# Mutating a nanobody against a transposase C-terminal domain

The nanobody covered a helical surface on a bacterial transposase IS116/IS110/IS902 C-terminal domain-containing protein, where arginines lie beside aromatic and aliphatic side chains. Nothing was measured at the bench: every structure and outcome here was computed.

Target: MQLNTELTREKNRRHAAEFGGARADVIAHDIEINIGHLERRIERMHDSGLKLVRGVPALATKLAHLVSAKGIAETSAMRLLAELLVLPDDLAAPQWVAHAGLDPRPYDSGTSVHRPRRISKVGNRHLRAALYIPALVAIQYEPNVKAFYNKLVTAGKKPMQAVVAVMRKLLHAIWGMLKHDQDFDGEKFFKIATKNA

Starting nanobody: EVQLVESGGGVVQPGGSLRLSCAASGSISDINIPAWYRQAPGKQRELVALIDDNIPIFSADSVKGRFTISRVNAKDTVYLQMNSLRPEDTALYYCYMVVDDGDGFKEYWGQGTLVTVSS

The two are predicted to dock like this:
């Protein structure tokens, strides 16, 4: 988090320095060295997190299961594990979906008795964000996820509604993968119609 | 609520470079995910690059190593640096952002900026 902020600040300084003349060349060189240093520190922290996870066999297996799904890179898998492993072991998949705030109508707008969902949603927002990127990538690269998405849009769903449906279904799949020590199975996710489709 | 305005498109020779900019304004929550898409004539819209928390997370295989997404949080500006441009990079490039303000996801698109790589 903090290192990414510093990297962004240095890249902004590089952009501004590009307007300068000969005097800016010295400043630009120093900025390039700082950017390189920050990028290496961020990579070392990511590598350290991966080494820690890989050193614990149960976590390493879970990470490998997640990465087996096209669209879930190691960074996304680590974020998903961080958000999901703090949950009680006995939750079912629909409870994970509810925790992420991905239910279609989780809140009845007609009553003032309900607590504002926004106040207690910090964990929910992080889990949703961790699912969104894999969903977008999987829609483009995973054939079964793509087919599911396209079916929904063709049936009249708006693109964002279809993405949220992919996120819900992907979270169900992730629950099953972690619960049963299985890799992602696209045919379990959504069967692609063959020549009869 | 959120408005995205792209700039920086134009005509460039093969091997050249362009930098696209996307200025974001409006009610942007702390959970937002910017991206760049493109659509070449006669093709489907393609996700080009994604950035999360100022870390580039994804680049399409067709642009990997040549295009870099970046972000300036102080100005709510997202960039796509395009190097070593090829004729197949000719497309309408869209800035994209999804925002999660707790009430659900809202996606926003820019109007697109045209990049033409002449050969």
């Amino acid at each position: 988090m903090q290192l990414n902020t510093e990297l962004t600040r240095e890249k902004n300084r590089r952009h501004a320095a590009e307007f300068g003349g000969a005097r800016a060349d010295v400043i630009a060189h120093d900025i390039e060295i700082n950017i390189g240093h920050l990028e290496r520190r961020i990579e070392r922290m990511h590598d350290s997190g991966l080494k820690l996870v890989r050193g614990v066999p149960a976590l390493a297996t879970k990470l490998a299961h997640l990465v087996s799904a096209k669209g879930i890179a190691e960074t996304s898998a680590m974020r998903l594990l961080a958000e999901l492993l703090v949950l009680p072991d006995d939750l079912a998949a629909p409870q994970w979906v509810a925790h992420a705030g991905l239910d279609p109508r989780p809140y009845d707008s007609g009553t003032s008795v309900h607590r504002p969902r926004r106040i207690s949603k910090v964990g929910n927002r992080h889990l949703r964000a961790a699912l969104y990127i894999p969903a977008l990538v999987a829609i483009q690269y995973e054939p079964n996820v793509k087919a599911f998405y396209n079916k929904l849009v063709t049936a009249g769903k708006k693109p964002m509604q279809a993405v949220v449906a992919v996120m819900r279904k992907l979270l169900h799949a992730i629950w099953g993968m972690l619960k049963h020590d299985q890799d992602f199975d696209g045919e379990k996710f959504f069967k692609i119609a063959t020549k009869n489709a | 609520e959120v408005q995205l305005v792209e700039s920086g498109g134009g005509v460039v020779q093969p091997g050249g470079s362009l930098r696209l900019s996307c200025a974001a304004s409006g009610s942007i929550s702390d959970i937002n995910i910017p991206a760049w898409y493109r659509q070449a004539p006669g093709k489907q819209r393609e996700l080009v690059a994604l950035i999360d928390d100022n870390i580039p997370i994804f680049s399409a295989d067709s642009v990997k190593g040549r295009f870099t997404i970046s972000r300036v949080n102080a100005k709510d500006t997202v960039y796509l640096q395009m190097n070593s441009l090829r004729p197949e990079d000719t497309a309408l490039y869209y800035c994209y952002m999804v925002v999660d303000d707790g009430d659900g996801f809202k996606e926003y698109w820019g109007q697109g900026t045209l990049v033409t790589v002449s050969s």

Residues are numbered sequentially along each chain, not by an antibody scheme. Each step mutated the parent sequence, meaning the best nanobody up to that point.

## Step 1

Asp100 to Gln, Gly102 to Ser, Phe105 to Leu and Lys106 to Arg, all in CDR3, were predicted to weaken binding. In the parent, Asp100 formed a salt bridge with target Arg128, and Phe105 lay against target Arg128, Tyr132, Met160, Val164 and Met167. The variant could not be placed reliably, leaving the cause open.

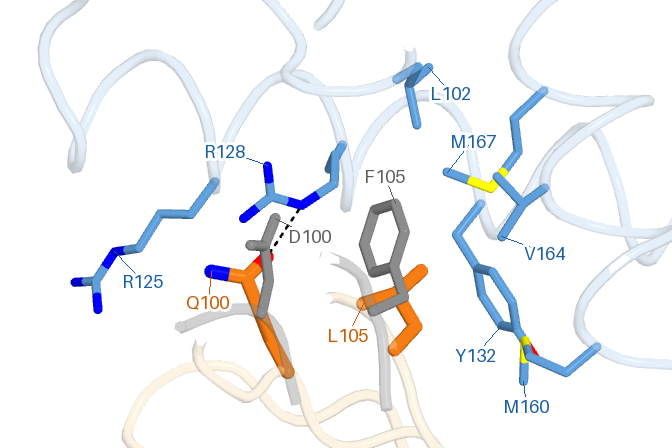
Phe105 to Leu and Asp100 to Gln near target Arg128 and Tyr132, with old side chains gray, new ones orange and target residues blue. Here and below, any dashes link polar atoms that lie close in one sampled model; only those that persist from model to model count as bonds in the text.

## Step 2

With Asn54 to Tyr, Tyr96 to Phe, Asp101 to Ser and Phe105 to Tyr, the nanobody was expected to be a much weaker binder. The mutations removed groups that had hydrogen-bonded to target Thr8 (from Asn54) and Tyr132 (from Tyr96), but no dependable model emerged to show what mattered.

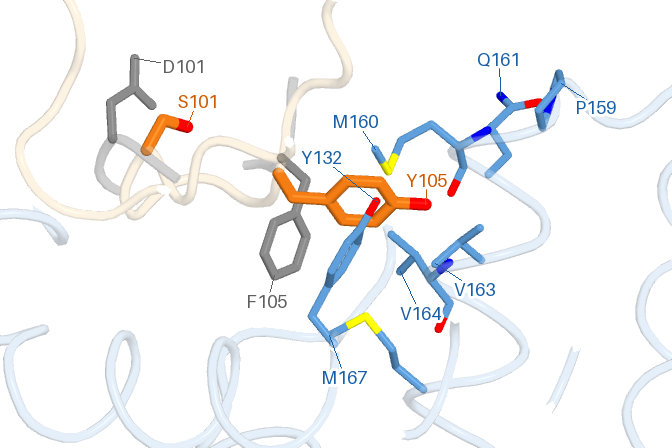
Phe105 to Tyr and Asp101 to Ser, overlaid on the parent's pose near target Tyr132 and Met160.

## Step 3

Asp53 to Val, Asn54 to Ser, Phe105 to Trp and Glu107 to Tyr gave what was expected to be a weaker binder. The nanobody shifted and position 54 lost its hydrogen bond to target Thr8. Trp105 kept most of the phenylalanine's partners but missed target Val164.

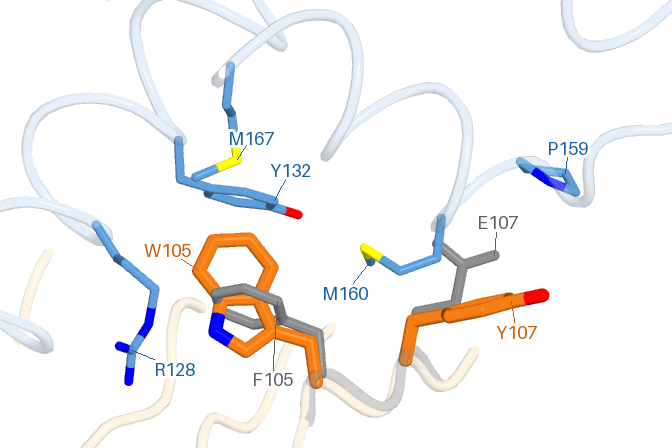
Phe105 to Trp and Glu107 to Tyr near target Tyr132 and Met160, with the parent overlaid on the new pose.

## Step 4

Together, Ile31 to Val, Phe58 to Ile, Asp100 to Ala and Phe105 to Trp were predicted to weaken binding greatly. Ile31 had rested on target Arg125 and Phe58 on target Val137 and Tyr141. Both side chains shrank, and Asp100's charge went too, though the variant's placement was too uncertain to assign blame.

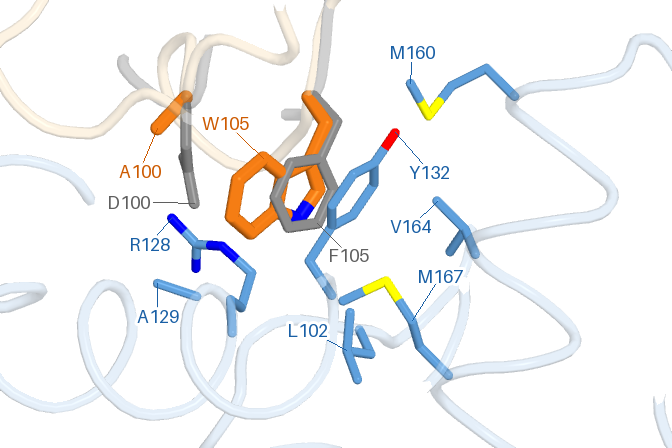
Phe105 to Trp and Asp100 to Ala, overlaid on the parent's pose near target Arg128 and Tyr132.

## Step 5

Ile33 to Leu, in CDR1, was predicted to weaken binding sharply. Isoleucine had nestled against target Tyr132 and Ile133, while the leucine variant had no trustworthy pose. The two are isomers, so branching near the backbone may matter here, for either the fit or the loop's shape.

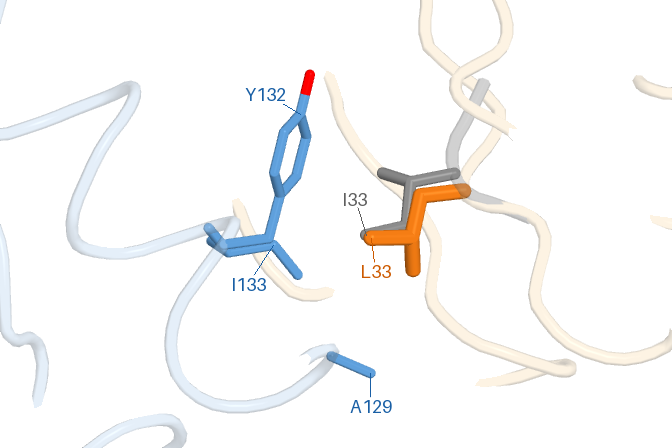
Ile33 to Leu beside target Ala129, Tyr132 and Ile133.

## Step 6

Asp52 to Tyr, in CDR2, was predicted to strengthen binding. Aspartate had paired with target Arg79 and touched Ile133. In a shifted pose, tyrosine lay against both and reached target Ala129, while the nanobody's Asp53 took over the salt bridge. The ring probably added buried surface without sacrificing the charge pair. This variant became the parent sequence.

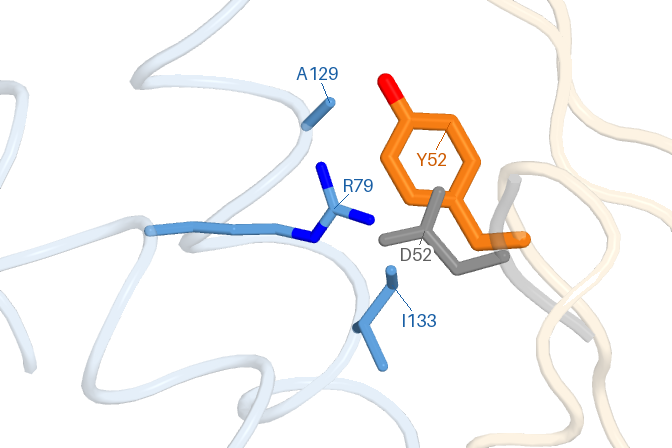
Asp52 to Tyr near target Arg79, Ala129 and Ile133, with the parent overlaid on the new pose.

## Step 7

After Ile57 to Ser, the nanobody was expected to be a stronger binder. Nonpolar contact with target Thr75 and Ile133 gave way to a hydrogen bond with target Arg79. Tyr52 gained a backbone hydrogen bond to that arginine, and Asp53 lost its salt bridge. A polar partner for Arg79 apparently suited position 57, and Ser57 was carried forward.

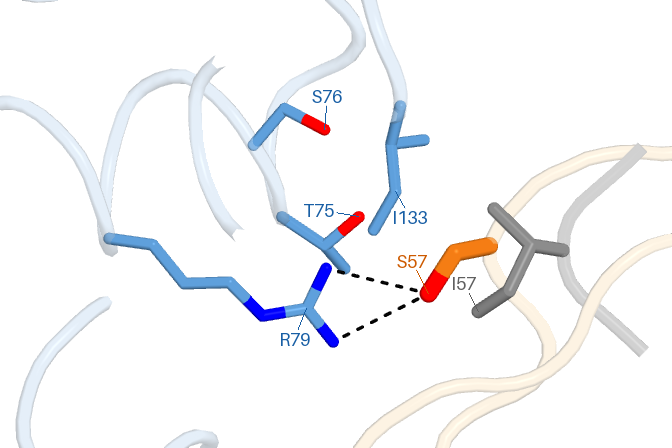
Ile57 to Ser near target Thr75, Arg79 and Ile133.

## Step 8

Asp30 to Arg left predicted binding about the same. The CDR1 salt bridge to target Arg125 disappeared, and the new arginine only grazed target Val122, suggesting that this charge pair contributed little. Asp30 stayed.

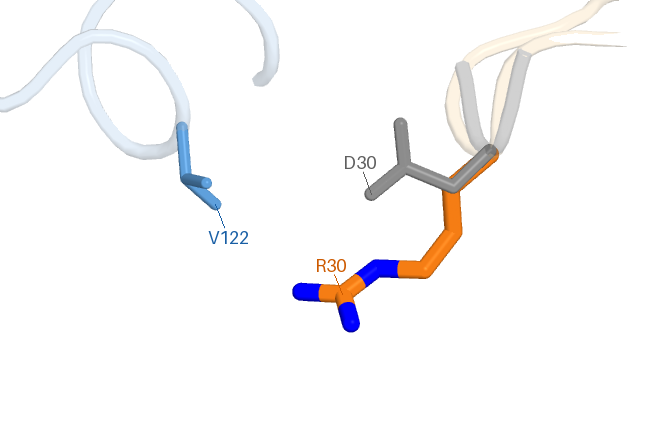
Asp30 to Arg near target Val122, with the parent overlaid on the new pose.

## Step 9

The combination of Asp53 to Asn, Ile55 to Met, Val98 to Gly and Asp100 to Thr was predicted to weaken binding. As the pose moved, Asn53 and Met55 reached target Asn4 and His46, respectively. However, Gly98 scarcely met target Tyr132, and Thr100 lost aspartate's bonds to target Arg125 and Arg128. The CDR3 losses may have outweighed the CDR2 gains.

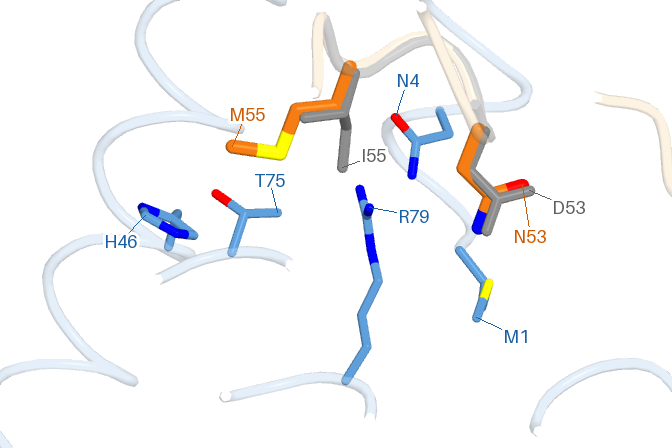
Ile55 to Met and Asp53 to Asn near target Asn4 and His46, with the parent overlaid on the new pose.

## Step 10

A variant carrying Tyr52 to Ser, Ser57 to Thr, Phe58 to Tyr and Asp100 to Leu was expected to be a far weaker binder. Ser52 hydrogen-bonded to target Arg79 but lacked the ring's packing, Thr57 dropped its bond to that arginine, and Leu100 could not pair with target Arg128. A new hydrogen bond from Tyr58 to target Tyr141 evidently did not compensate.

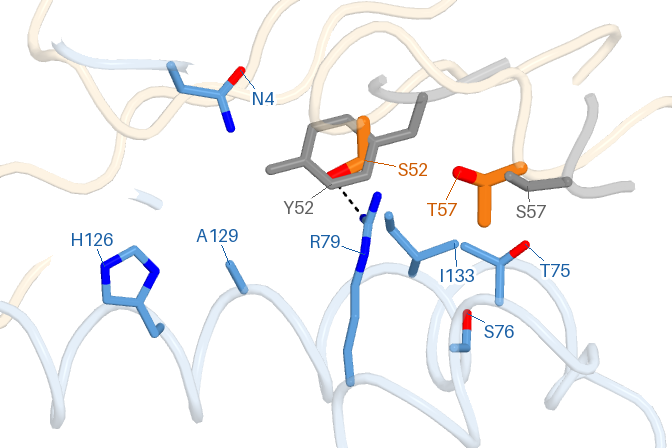
Tyr52 to Ser and Ser57 to Thr near target Arg79 and Ile133.

## Step 11

Leu50 to Met, Tyr52 to Phe, Ile55 to His and Glu107 to Ile were jointly predicted to weaken binding substantially. Phe52 lost touch with target Ile133, and Ile33 with target Ala129, yet Met50 extended its reach to target Tyr132 and Leu136. These modest changes did not explain so large a drop.

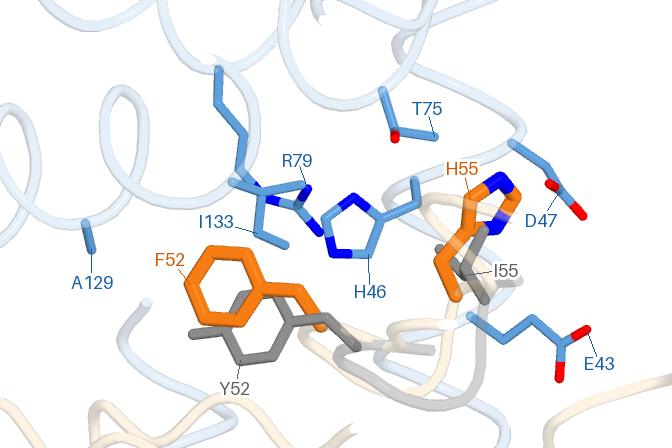
Tyr52 to Phe and Ile55 to His near target Thr75, Arg79 and Ala129.

## Step 12

Phe105 to Thr made little difference to predicted binding. Threonine gave up target Arg128, Met160, Val164 and Met167, but stayed against target Tyr132 and hydrogen-bonded to it. That bond may have offset the lost packing, and a large ring seemed dispensable here. The parent was retained.

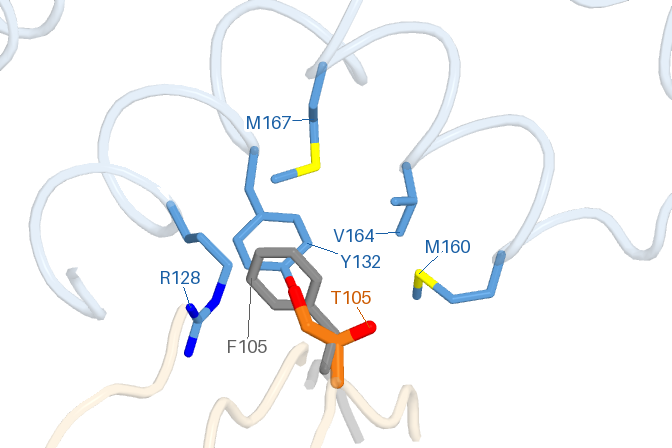
Phe105 to Thr near target Tyr132, Met160, Val164 and Met167.

## Step 13

With Ser57 to His, the nanobody was expected to be an equally strong binder, or nearly so. Histidine preserved the hydrogen bond to target Arg79 and added contact with target Thr75, Ser76 and Ile133. Asp53 regained its salt bridge to that arginine as Tyr52 lost its backbone bond. Hydrogen bonding seemed to count for more than size at position 57, and serine stayed.

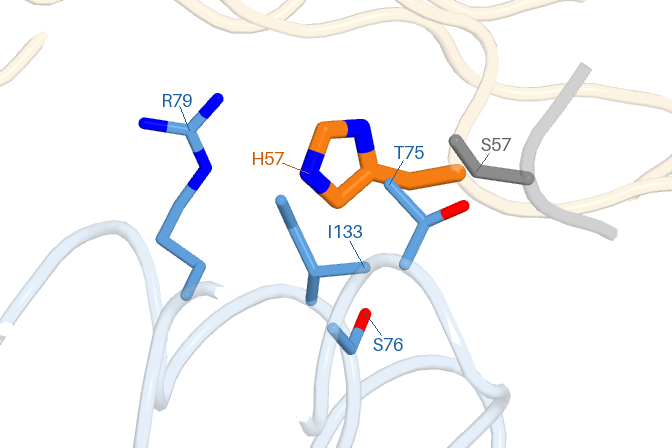
Ser57 to His near target Thr75, Ser76, Arg79 and Ile133.

## Step 14

Phe58 to Val was predicted to weaken binding. Valine still met target Val137 but fell short of Tyr141. The pose shifted, breaking hydrogen bonds from framework Leu47 to target Gln140 and from Ser57 to target Arg79. The ring probably helped hold this side of the nanobody in place.

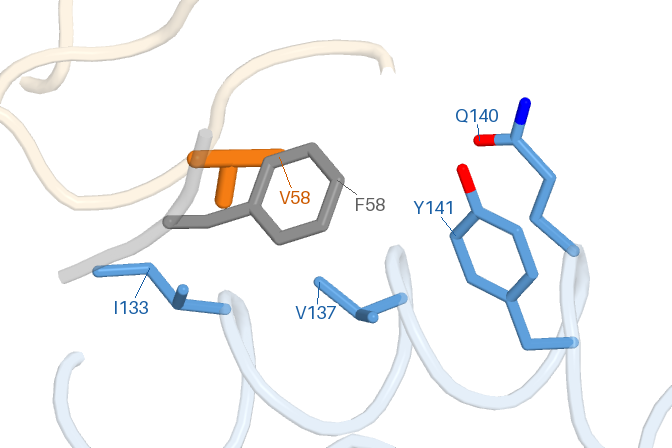
Phe58 to Val near target Val137, Gln140 and Tyr141.

## Step 15

Ile33 to Val, Ile55 to Gln, Val98 to Trp and Asp100 to Glu produced what was expected to be a much weaker binder. Val33 no longer reached target Ala129, and Glu100 kept the salt bridge but lost the backbone bond to target Arg125. Trp98 spread across target Ala129, Tyr132 and Met160, while Phe105 lost target Tyr132 and Met167, possibly through crowding.

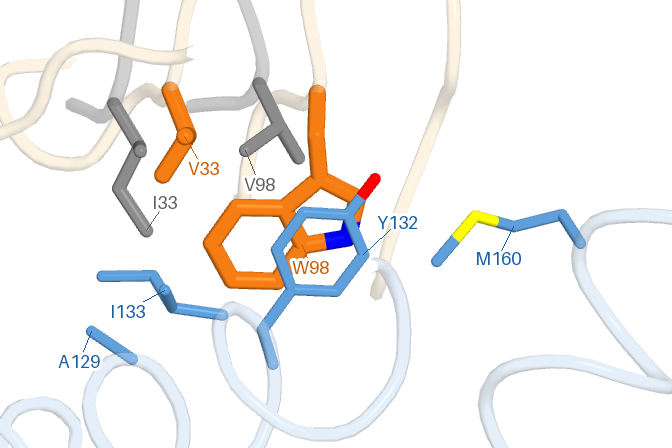
Ile33 to Val and Val98 to Trp near target Ala129, Tyr132 and Met160.

## Step 16

Tyr96 to Phe, Val98 to Tyr, Gly102 to Leu and Phe105 to Met were predicted to strengthen binding. In an adjusted pose, Phe96 traded a hydrogen bond for packing on target Tyr132, and Glu107 picked up a hydrogen bond to that residue. Tyr98 bridged target Tyr132 and Met160, Met105 lay on target Arg128, Met160, Val164 and Met167, and Leu102 made no lasting contact. Flexible methionine may have made room for the ring at 98, though no mutation could be credited alone. All four entered the parent sequence.

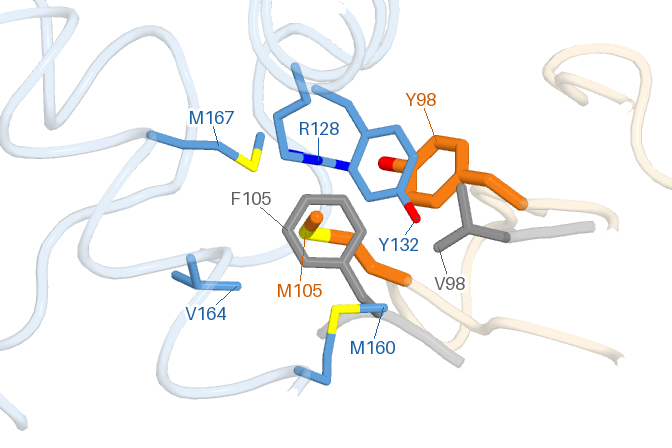
Phe105 to Met and Val98 to Tyr near target Tyr132, Met160, Val164 and Met167.

## Step 17

Ile31 to Phe, Asn54 to Asp, Leu102 to Gly and Glu107 to Asp were predicted to weaken binding markedly. Phe31 added contact with target Ala129, but the shorter Asp107 lost the hydrogen bond to target Tyr132. The pose also moved, separating Met105 from target Met160 and breaking the Asp30 salt bridge and Tyr52 backbone bond.

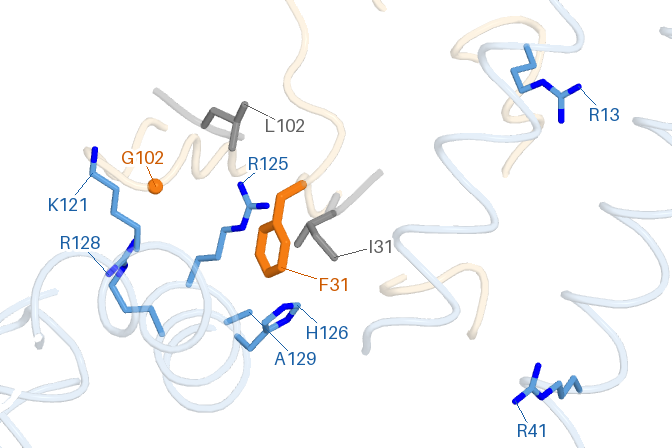
Ile31 to Phe and Leu102 to Gly near target Arg125, His126 and Ala129.

## What the predictions favored

The best design came from step 16 and combined Tyr52, Ser57, Phe96, Tyr98, Leu102 and Met105. It had a confidently modelled interface and was expected to be a far stronger binder than the starting nanobody.

Final nanobody: EVQLVESGGGVVQPGGSLRLSCAASGSISDINIPAWYRQAPGKQRELVALIYDNIPSFSADSVKGRFTISRVNAKDTVYLQMNSLRPEDTALYYCFMYVDDLDGMKEYWGQGTLVTVSS

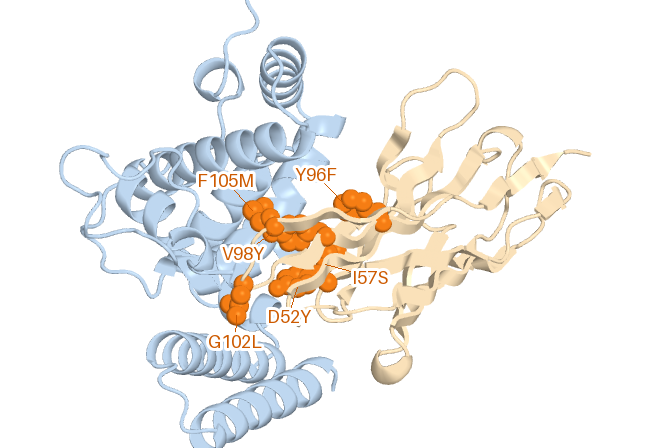
The final complex, with the target pale blue, the nanobody pale orange and side chains that differ from the start as orange spheres.

Single mutations gave the clearest guidance. The predictions favored isoleucine at nanobody position 33 near target Ile133, tyrosine at 52 against target Arg79 and Ala129, a hydrogen-bonding side chain at 57 for that arginine, and an aromatic ring at 58 reaching target Tyr141.

In CDR3, they favored rings at 96 and 98 with Met105 as a set, covering target Tyr132 and the nonpolar patch around Met160. Asp100, paired with target Arg128, and Glu107, bonded to target Tyr132, seemed worth keeping: every variant replacing either fared worse, although always alongside other mutations.

Positions 30 and 105 each tolerated a very different side chain, and extra contacts alone did not ensure a predicted gain. The clearest changes to avoid were leucine at 33 and shrinking the ring at 58 to valine.